# Reading a Binding Site Around an Arginine: An Antibody Against a Rhodanese-like Protein

An arginine near the end of the target's chain gives this site its character. It stands in a loop as a positive charge, with acidic residues close by in a helix and an exposed phenylalanine just beyond it. A binder has to satisfy charge and cover greasy surface within a small area.

The target is a Rhodanese-like protein from Rubinisphaera, and the binder is an antibody Fv. HC is its heavy chain and LC its light chain, each numbered sequentially from its first residue. Structures and effects on binding alike are computed, the latter from how a structure prediction model rates the interface; nothing here is measured, and whether any design really binds is unknown.

Target: MQTINRQQARELIDNEPDLAVVEVLNQEEYADFHLPRAEHVPYGDQFDQQIEQKFSDKTRPMLVYCKNTECPASDKAASRLDELGYRSVFDYEAGKVDWKEAGLPVER

Starting design: VH: QVQLQQSGPELVKPGASVKMSCKASGYTSTYYNMGWVKQRTGQGLEWIGEINLNTGKIYYNEKFKDKATLTADKSSNTAYMQLSSLTSEDSAVYFCARADLLKGGAMDYWGQGTTVTVSS VL: DIELTQSPASLSASVGETVTITCRASGNIDDLLAWYQQKQGKSPQLLVYKASTLADGVPSRFSGSGSGTQYSLKINSLQPEDFGSYYCQHLGGGYGITFGGGTKLEIK

The arginine is target Arg87. In the starting model, HC Glu50 forms a salt bridge with it, while HC Lys57 pairs with target Asp82. HC Tyr31 and HC Leu102 cover target Leu12 and Phe90, HC Asn52 hydrogen-bonds to target Gln2, and LC Leu32 rests on target Lys58 and Thr59. Each trial below changes the working design, meaning the best one so far.

## Trial 1: HC Thr55 to Gln with LC Gly93 to Glu

How would you classify the effect of HC Thr55 to Gln plus LC Gly93 to Glu on predicted binding: increased, decreased or unchanged? Decreased, by a wide margin, so the starting design remains the working design.

HC Thr55, in CDR-H2, lies against target Gln2 and Thr3. LC Gly93, in CDR-L3, only brushes target Asp82 and Gly85. With both mutations the model finds no dependable placement, so there are no new contacts to read. One likely problem is charge, since LC Glu93 brings an acid towards acidic Asp82. The trial cannot separate the two mutations.

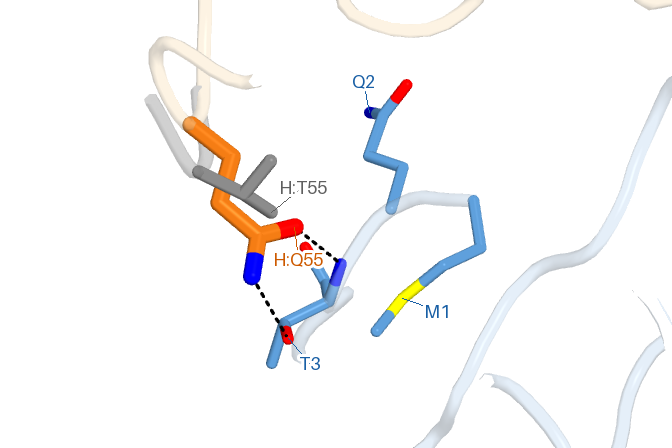
HC Thr55 to Gln beside target Met1, Gln2 and Thr3, with the old side chain in gray, the new one in orange and the target's residues in blue. Here and below, any dashes link polar atoms that lie close in one sampled model; the description keeps to bonds found in a majority of the models.

## Trial 2: HC Gly104 to Asn with LC Gly93 to Thr

Should HC Gly104 to Asn plus LC Gly93 to Thr be avoided? No, the pair is predicted to improve binding, and both mutations enter the working design.

HC Gly104, in CDR-H3, has only glancing contact with target Thr59, Arg87 and Ser88. As asparagine, it hydrogen-bonds to the backbone of Thr59 and to Ser88, and lies against Thr59 and Arg87. LC Thr93 hydrogen-bonds to Asp82, including its backbone, and touches Arg87. Small polar side chains probably suit these spots because they can form hydrogen bonds where glycine has no side chain to offer. LC Lys50 loses a bond to the backbone of Thr59 along the way. How much each mutation contributes is not known.

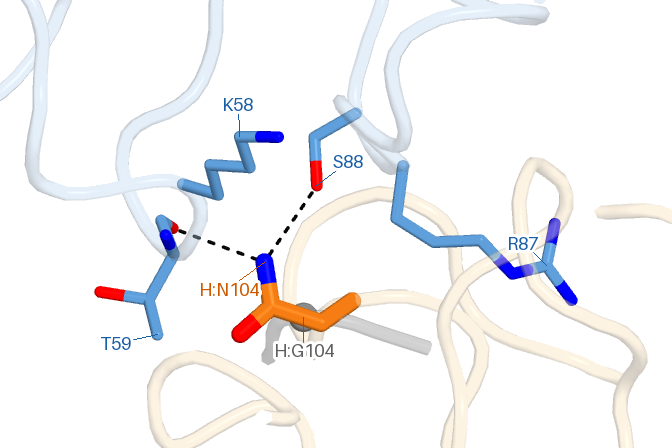
HC Gly104 to Asn, with target Lys58, Thr59, Arg87 and Ser88.

## Trial 3: HC Gly105 to Lys

True or false: HC Gly105 to Lys makes the design a weaker binder of the target? True, according to the model, and the loss is large. The working design stays as it was.

HC Gly105 sits one step along CDR-H3 from the new asparagine and lightly touches target Arg87. With lysine there, the predicted complex loses its definition. A long side chain where glycine had none probably crowds this tight part of the interface.

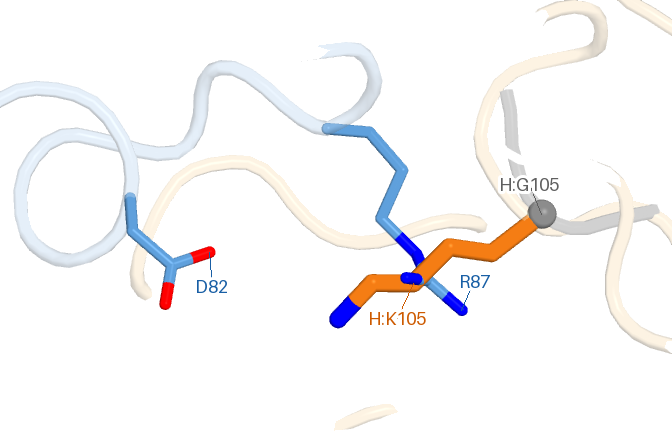
HC Gly105 to Lys, laid onto the earlier design's pose, with target Asp82 and Arg87.

## Trial 4: HC Tyr59 to Lys with HC Gly105 to Pro

Would HC Tyr59 to Lys plus HC Gly105 to Pro tighten or loosen the grip on the target? Loosen it, by prediction, and severely; neither mutation is kept.

HC Tyr59, in CDR-H2, hydrogen-bonds to the backbone of target Met1 and to Asp82, and its ring lies against Asp82. HC Gly105 again has only a light touch on Arg87. The double mutant gives no trustworthy binding arrangement. Lysine could in principle attract Asp82, but it lacks tyrosine's aromatic ring, which may matter here. Proline at 105 could equally be to blame.

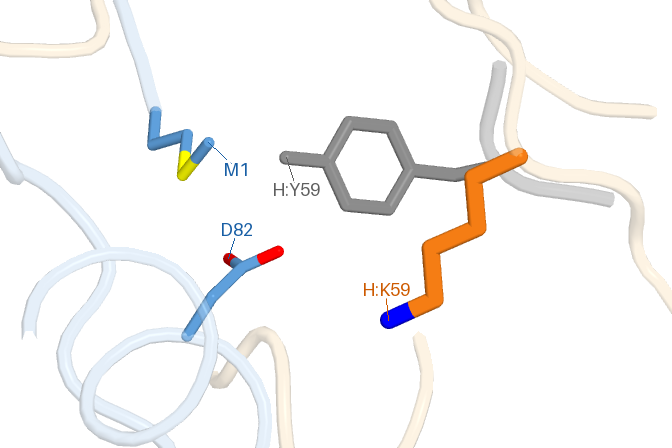
HC Tyr59 to Lys, laid onto the earlier design's pose, with target Met1 and Asp82.

## Trial 5: LC Leu32 to His

How would you classify the effect of LC Leu32 to His on predicted binding: increased, decreased or unchanged? Decreased, and strongly, so leucine stays in the working design.

LC Leu32, in CDR-L1, covers target Lys58 and Thr59. Histidine turns to Asp57 instead, packing there and forming a hydrogen bond. The binder also settles differently: HC Asn54 gains a bond to Gln2, while HC Asn52 loses its own. A plausible reading is that a polar ring replaces leucine's greasy cover poorly, even with a new hydrogen bond in exchange.

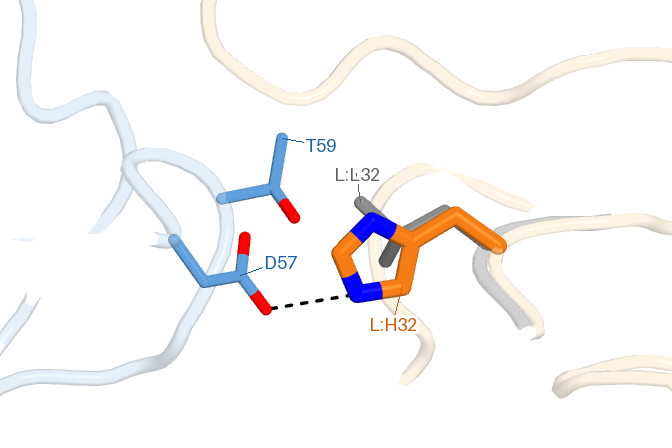
LC Leu32 to His, with the old binder laid onto the new pose, and target Asp57 and Thr59.

## Trial 6: HC Asn33 to Leu

Should HC Asn33 to Leu be avoided? Yes, predicted binding drops, though not as steeply as in the trial before. Asparagine is retained.

HC Asn33, in CDR-H1, barely reaches target Arg87, and leucine does no more. The differences appear elsewhere as the pose moves: HC Tyr31 leaves Gln8, HC Thr55 leaves Gln2, and HC Tyr59 loses its bond to the backbone of Met1. Leucine's lack of polarity may suit the surroundings of a charged arginine less well, but the direct contacts do not settle the matter.

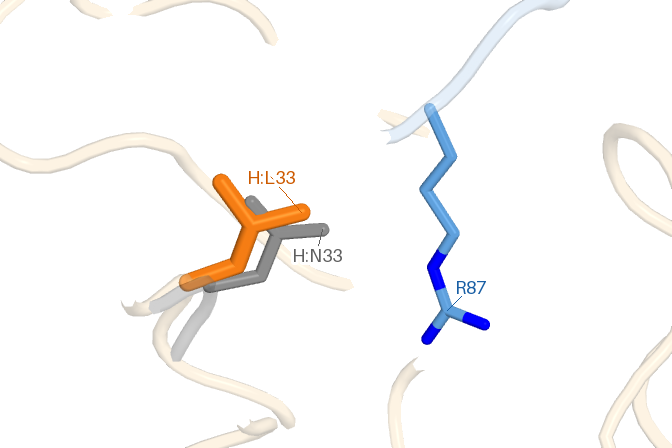
HC Asn33 to Leu, with the old binder laid onto the new pose, and target Arg87.

## Trial 7: LC Leu91 to Tyr

True or false: LC Leu91 to Tyr makes the design a weaker binder? True in the model's estimate, and by a lot. The mutation is dropped.

LC Leu91, in CDR-L3, holds target Arg87 through a hydrogen bond from its own backbone. Tyrosine has a backbone too, so the bond is not ruled out by the swap itself, yet the predicted interface becomes unreliable. The larger side chain perhaps disturbs the loop that presents that backbone.

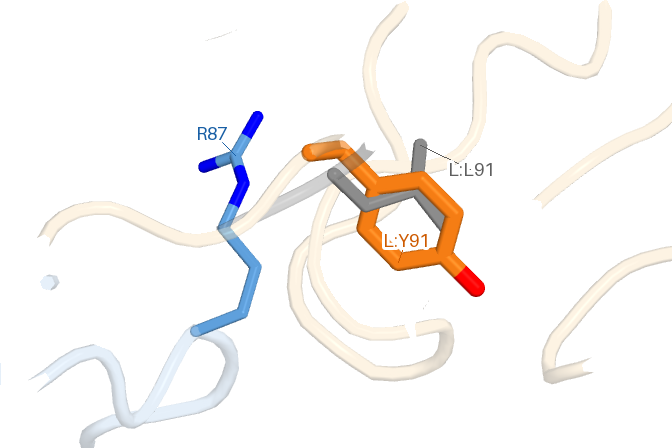
LC Leu91 to Tyr, laid onto the earlier design's pose, with target Arg87.

## Trial 8: HC Lys57 to Asn

Would HC Lys57 to Asn tighten or loosen the grip on the target? Loosen it greatly, the prediction says, so lysine remains.

HC Lys57, in CDR-H2, forms a salt bridge with target Asp82 and lies along Met1. With asparagine, the model can no longer place the binder with any confidence. Asparagine is shorter and uncharged, so losing the attraction to Asp82 is the likeliest cost.

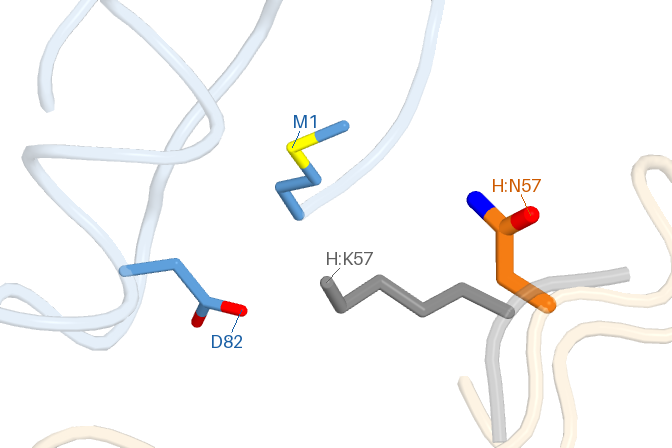
HC Lys57 to Asn, laid onto the earlier design's pose, with target Met1 and Asp82.

## Trial 9: HC Lys103 to Arg

How would you classify the effect of HC Lys103 to Arg on predicted binding: increased, decreased or unchanged? Increased, and arginine joins the working design.

HC Lys103, in CDR-H3, has no lasting contact with the target. Arginine forms a salt bridge with target Glu16, a natural match of opposite charges and the probable source of the gain. The pose shifts much as it did with LC His32: HC Asn54 takes up a bond to Gln2 as HC Asn52 gives one up. That rearrangement accompanies a loss in one case and a gain in the other, so it is not harmful in itself.

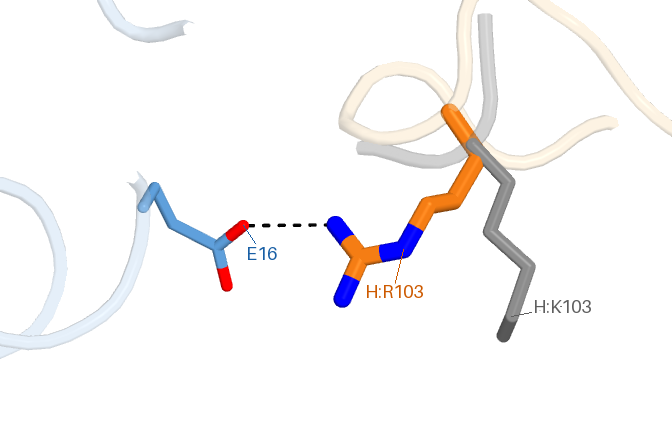
HC Lys103 to Arg, with the old binder laid onto the new pose, and target Glu16.

## Trial 10: HC Ser29 to Thr

Should HC Ser29 to Thr be avoided? Not necessarily; predicted binding stays about the same, and the working design keeps serine.

HC Ser29, in CDR-H1, grazes target Gln2 at most, and threonine has no steady contact at all. The two side chains are also alike, both small and carrying a hydroxyl. A conservative change at the rim of an interface would be expected to matter little.

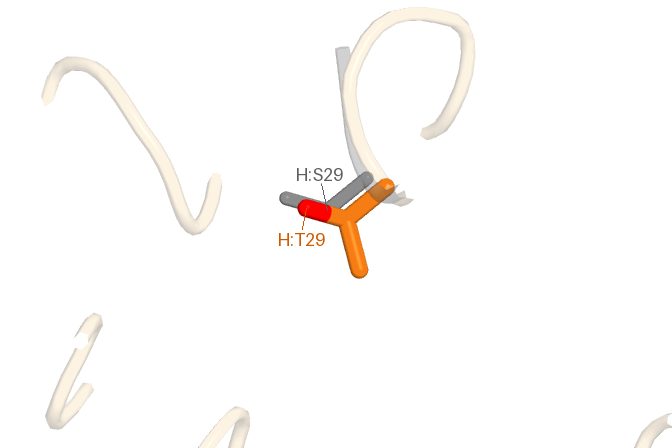
HC Ser29 to Thr, with no target residue close enough to be drawn.

## Trial 11: HC Tyr31 to Phe with LC Asp30 to Gly

True or false: HC Tyr31 to Phe plus LC Asp30 to Gly makes the design a weaker binder? True, as predicted, by a clear but not extreme amount. Both mutations are set aside.

HC Tyr31, in CDR-H1, lies against target Leu12 and Phe90. Phenylalanine keeps those contacts and adds Gln8 and Glu11. LC Asp30, in CDR-L1, has no steady contact, and glycine merely grazes Thr59. Meanwhile the pose moves and HC Arg103 loses its salt bridge with Glu16, a loss of charge pairing that may outweigh the better packing. This pair alone cannot show whether phenylalanine helps or hurts.

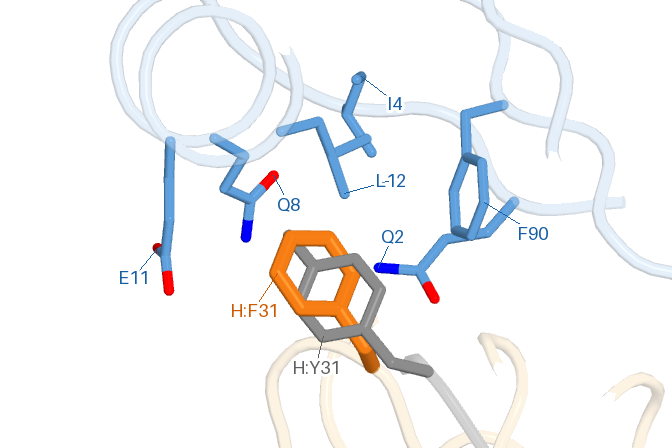
HC Tyr31 to Phe, with target Gln2, Ile4, Gln8, Glu11, Leu12 and Phe90.

## Trial 12: HC Tyr31 to Phe with LC Gly94 to Ala

Would HC Tyr31 to Phe, now paired with LC Gly94 to Ala, tighten or loosen the grip? Tighten it, the model predicts, and both mutations are carried forward.

HC Phe31 again covers target Gln8, Glu11, Leu12 and Phe90, and its backbone now hydrogen-bonds to Gln2. LC Ala94, in CDR-L3, lightly touches the stretch from Asp82 to Gly85. HC Tyr59 regains bonds to Asp82 and to the backbone of Met1. An aromatic, greasy side chain plausibly fits beside Leu12 and Phe90. Still, similar packing came with a loss in the previous trial, so the partner mutation matters and phenylalanine cannot take sole credit.

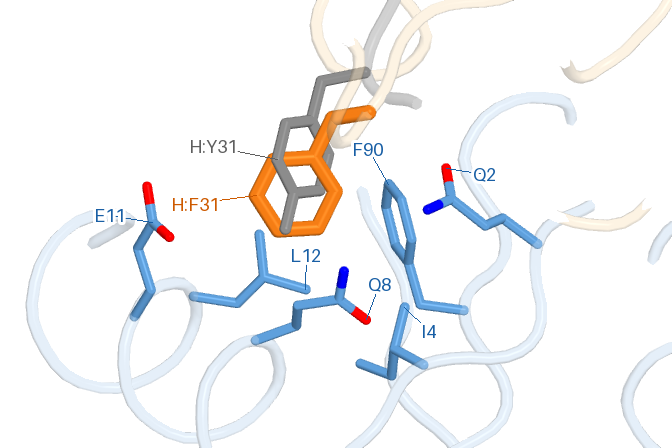
HC Tyr31 to Phe, with target Gln2, Ile4, Gln8, Glu11, Leu12 and Phe90.

## Trial 13: LC Thr93 to Asn with LC Ile97 to Phe

How would you classify the effect of LC Thr93 to Asn plus LC Ile97 to Phe on predicted binding: increased, decreased or unchanged? Decreased, heavily, and the working design is unchanged.

LC Thr93 bonds to target Asp82 and lies on Arg87; asparagine only skims Thr59 and Arg87. LC Ile97, also in CDR-L3, goes from a faint touch on Arg87 to real packing as phenylalanine. The pose shifts, and HC Phe31 comes away from Gln8 and Glu11. Phenylalanine's extra bulk may force that shift, but the two mutations are not separated.

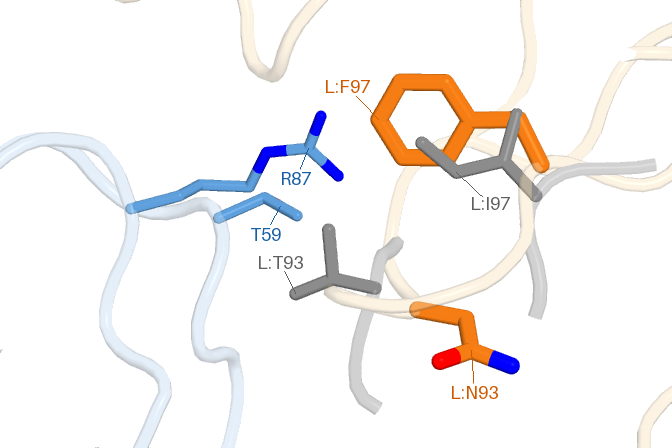
LC Thr93 to Asn and LC Ile97 to Phe, with the old binder laid onto the new pose, and target Thr59 and Arg87.

## Trial 14: HC Asn52 to Leu with LC Ile97 to Thr

Should HC Asn52 to Leu plus LC Ile97 to Thr be avoided? Yes, predicted binding falls, and neither mutation is adopted.

HC Asn52, in CDR-H2, hydrogen-bonds to target Gln2. Leucine cannot, and just grazes Met1. LC Thr97 loses even isoleucine's slight touch on Arg87. HC Tyr59 also gives up its contacts with Met1 and Asp82. Swapping a polar side chain for a greasy one beside Gln2 is a reasonable suspect, though the Asn52 bond also vanished in Trial 9 without harm.

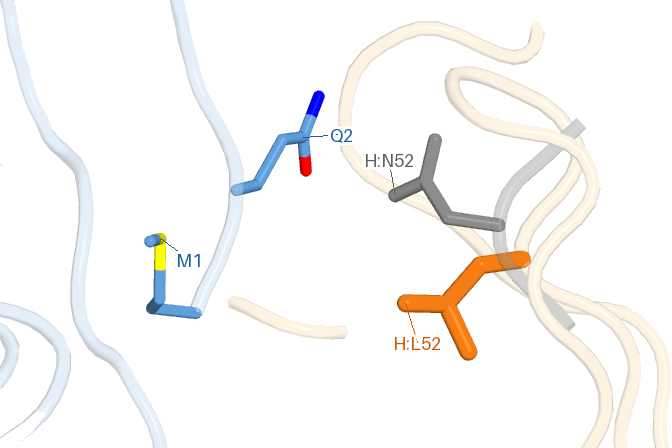
HC Asn52 to Leu, with target Met1 and Gln2.

## Trial 15: HC Asn104 to Tyr with LC Thr93 to Asp

True or false: HC Asn104 to Tyr plus LC Thr93 to Asp makes the design a weaker binder? True by prediction, and the fall is large. The working design holds.

HC Asn104 bonds to target Ser88 and to the backbone of Thr59. Tyrosine reaches elsewhere, bonding to Asp18 and packing on Asp18, Thr59, Arg60 and Pro61. LC Asp93 loses threonine's bond to Asp82 and its packing on Arg87. Tyrosine is probably too large for asparagine's compact place, so its many new contacts come at the expense of the old ones. The blame may be shared with LC Asp93.

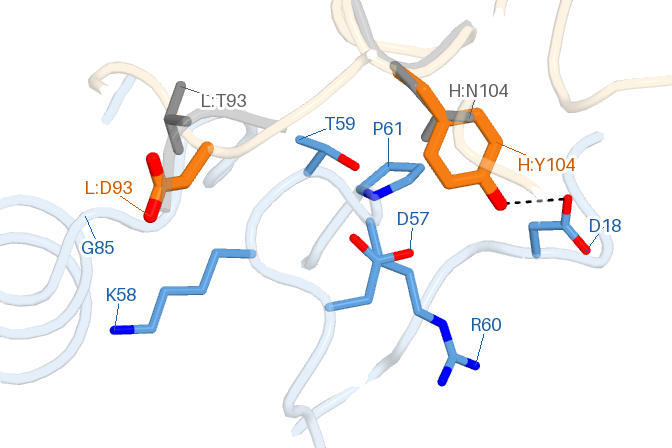
HC Asn104 to Tyr and LC Thr93 to Asp, with the old binder laid onto the new pose, and target Asp18, Asp57, Lys58, Thr59, Arg60, Pro61 and Gly85.

## Trial 16: HC Gly105 to Phe with LC Leu32 to Ser

Would HC Gly105 to Phe plus LC Leu32 to Ser tighten or loosen the grip on the target? Loosen it badly, in the model's view; glycine and leucine both stay.

HC Phe105 packs on target Thr59 and Arg87, far more contact than glycine had. LC Ser32 only skims Asp57 and Thr59, where leucine covered Lys58 and Thr59. HC Tyr59 loses its contacts with Met1 and Asp82. Phenylalanine's bulk may wedge the surfaces apart, and serine is too small and polar to replace leucine's cover; the trial does not apportion the damage.

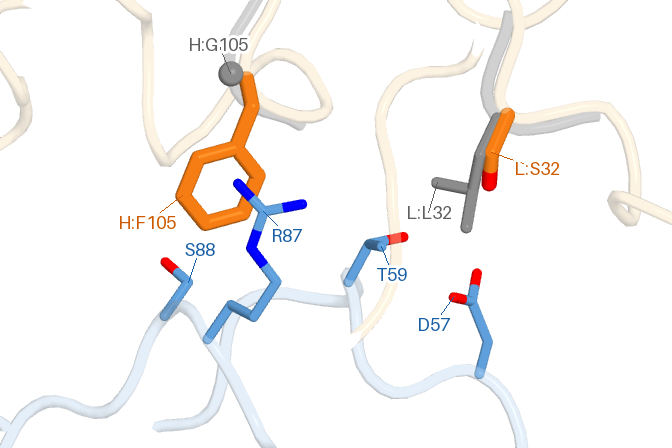
HC Gly105 to Phe and LC Leu32 to Ser, with the old binder laid onto the new pose, and target Asp57, Thr59, Arg87 and Ser88.

## Trial 17: HC Leu101 to His with LC Gly92 to Glu

How would you classify the effect of HC Leu101 to His plus LC Gly92 to Glu on predicted binding: increased, decreased or unchanged? Decreased, again by a large amount, and both are rejected.

HC Leu101, in CDR-H3, packs on target Gln2 and Phe90, and its backbone bonds to Ser88. LC Gly92, in CDR-L3, barely meets Arg87. With both changed, no credible docked arrangement emerges. Histidine is more polar than leucine and probably covers Phe90 less well, but LC Glu92 may be at fault too.

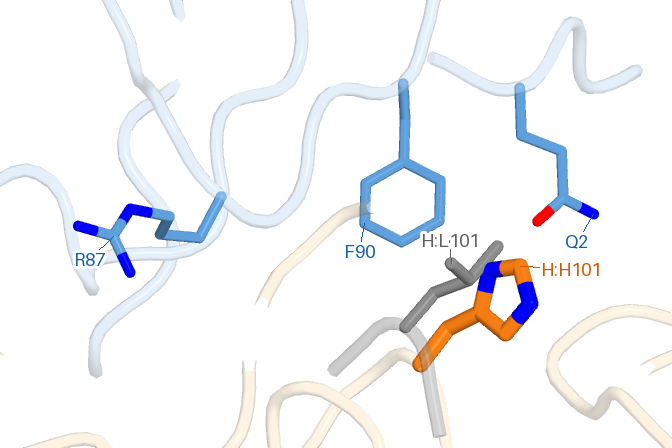
HC Leu101 to His, with target Gln2, Arg87 and Phe90.

## Trial 18: HC Met34 to Ile

Should HC Met34 to Ile be avoided? No, it is predicted to strengthen binding, and isoleucine enters the working design.

HC Met34, in CDR-H1, has no steady contact with the target, and neither does isoleucine. The only listed change is a loss, HC Asn52's hydrogen bond to Gln2. The contacts therefore do not explain the gain. An indirect effect within the antibody is possible, but nothing here demonstrates it.

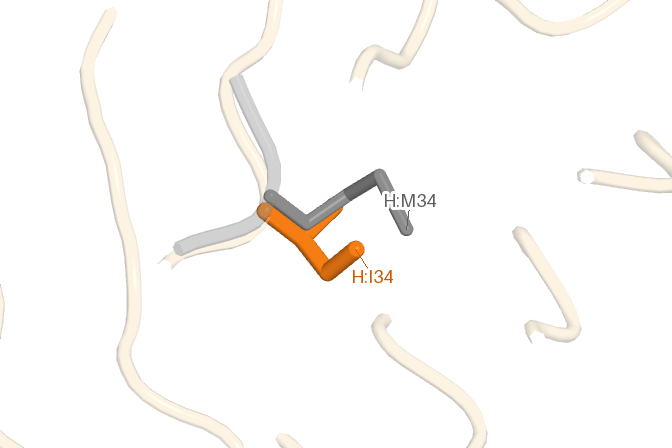
HC Met34 to Ile, with no target residue close enough to be drawn.

## The design that results

The overall best is the working design after Trial 18. It carries HC Tyr31 to Phe, Met34 to Ile, Lys103 to Arg and Gly104 to Asn, with LC Gly93 to Thr and Gly94 to Ala. Its predicted binding is far better than the starting design's, and its modelled interface is confident.

Final design: VH: QVQLQQSGPELVKPGASVKMSCKASGYTSTFYNIGWVKQRTGQGLEWIGEINLNTGKIYYNEKFKDKATLTADKSSNTAYMQLSSLTSEDSAVYFCARADLLRNGAMDYWGQGTTVTVSS VL: DIELTQSPASLSASVGETVTITCRASGNIDDLLAWYQQKQGKSPQLLVYKASTLADGVPSRFSGSGSGTQYSLKINSLQPEDFGSYYCQHLGTAYGITFGGGTKLEIK

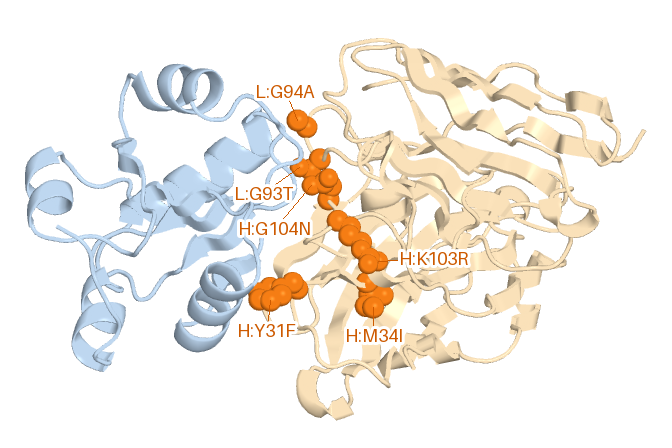
The whole final complex, with the target in pale blue, the binder in pale orange, and the side chains that differ from the start as orange spheres.

## What this target wants from a binder

The predictions favor a binder that answers Arg87 and its neighbors with matched chemistry. HC Glu50 supplies the acid for Arg87, and LC Leu91 adds a backbone bond; tyrosine at 91 is disfavored. Towards Asp82, keep HC Lys57 positive and HC Tyr59 aromatic, the latter with some doubt because its only replacement came with a second mutation.

Over Leu12 and Phe90, the model favors greasy side chains: HC Leu101, HC Leu102 and an aromatic at HC 31. Phenylalanine works there alongside LC Ala94 but not alongside LC Gly30. On Lys58 and Thr59, LC Leu32 is the better cover; histidine alone fails, and serine fails in company.

Small polar residues look best at HC 104 and LC 93, where asparagine and threonine arrived together. Larger or acidic replacements there fared poorly, always in pairs. HC Arg103 is favored on its own evidence, although its bridge to Glu16 does not feature in the final modelled interface.

Above all, leave HC Gly105 bare: lysine alone is strongly disfavored, and proline and phenylalanine each appeared in failing pairs. Avoid adding acids to CDR-L3 near Asp82, and do not judge a mutation by its number of new contacts, since several well-packed variants were predicted to bind far worse.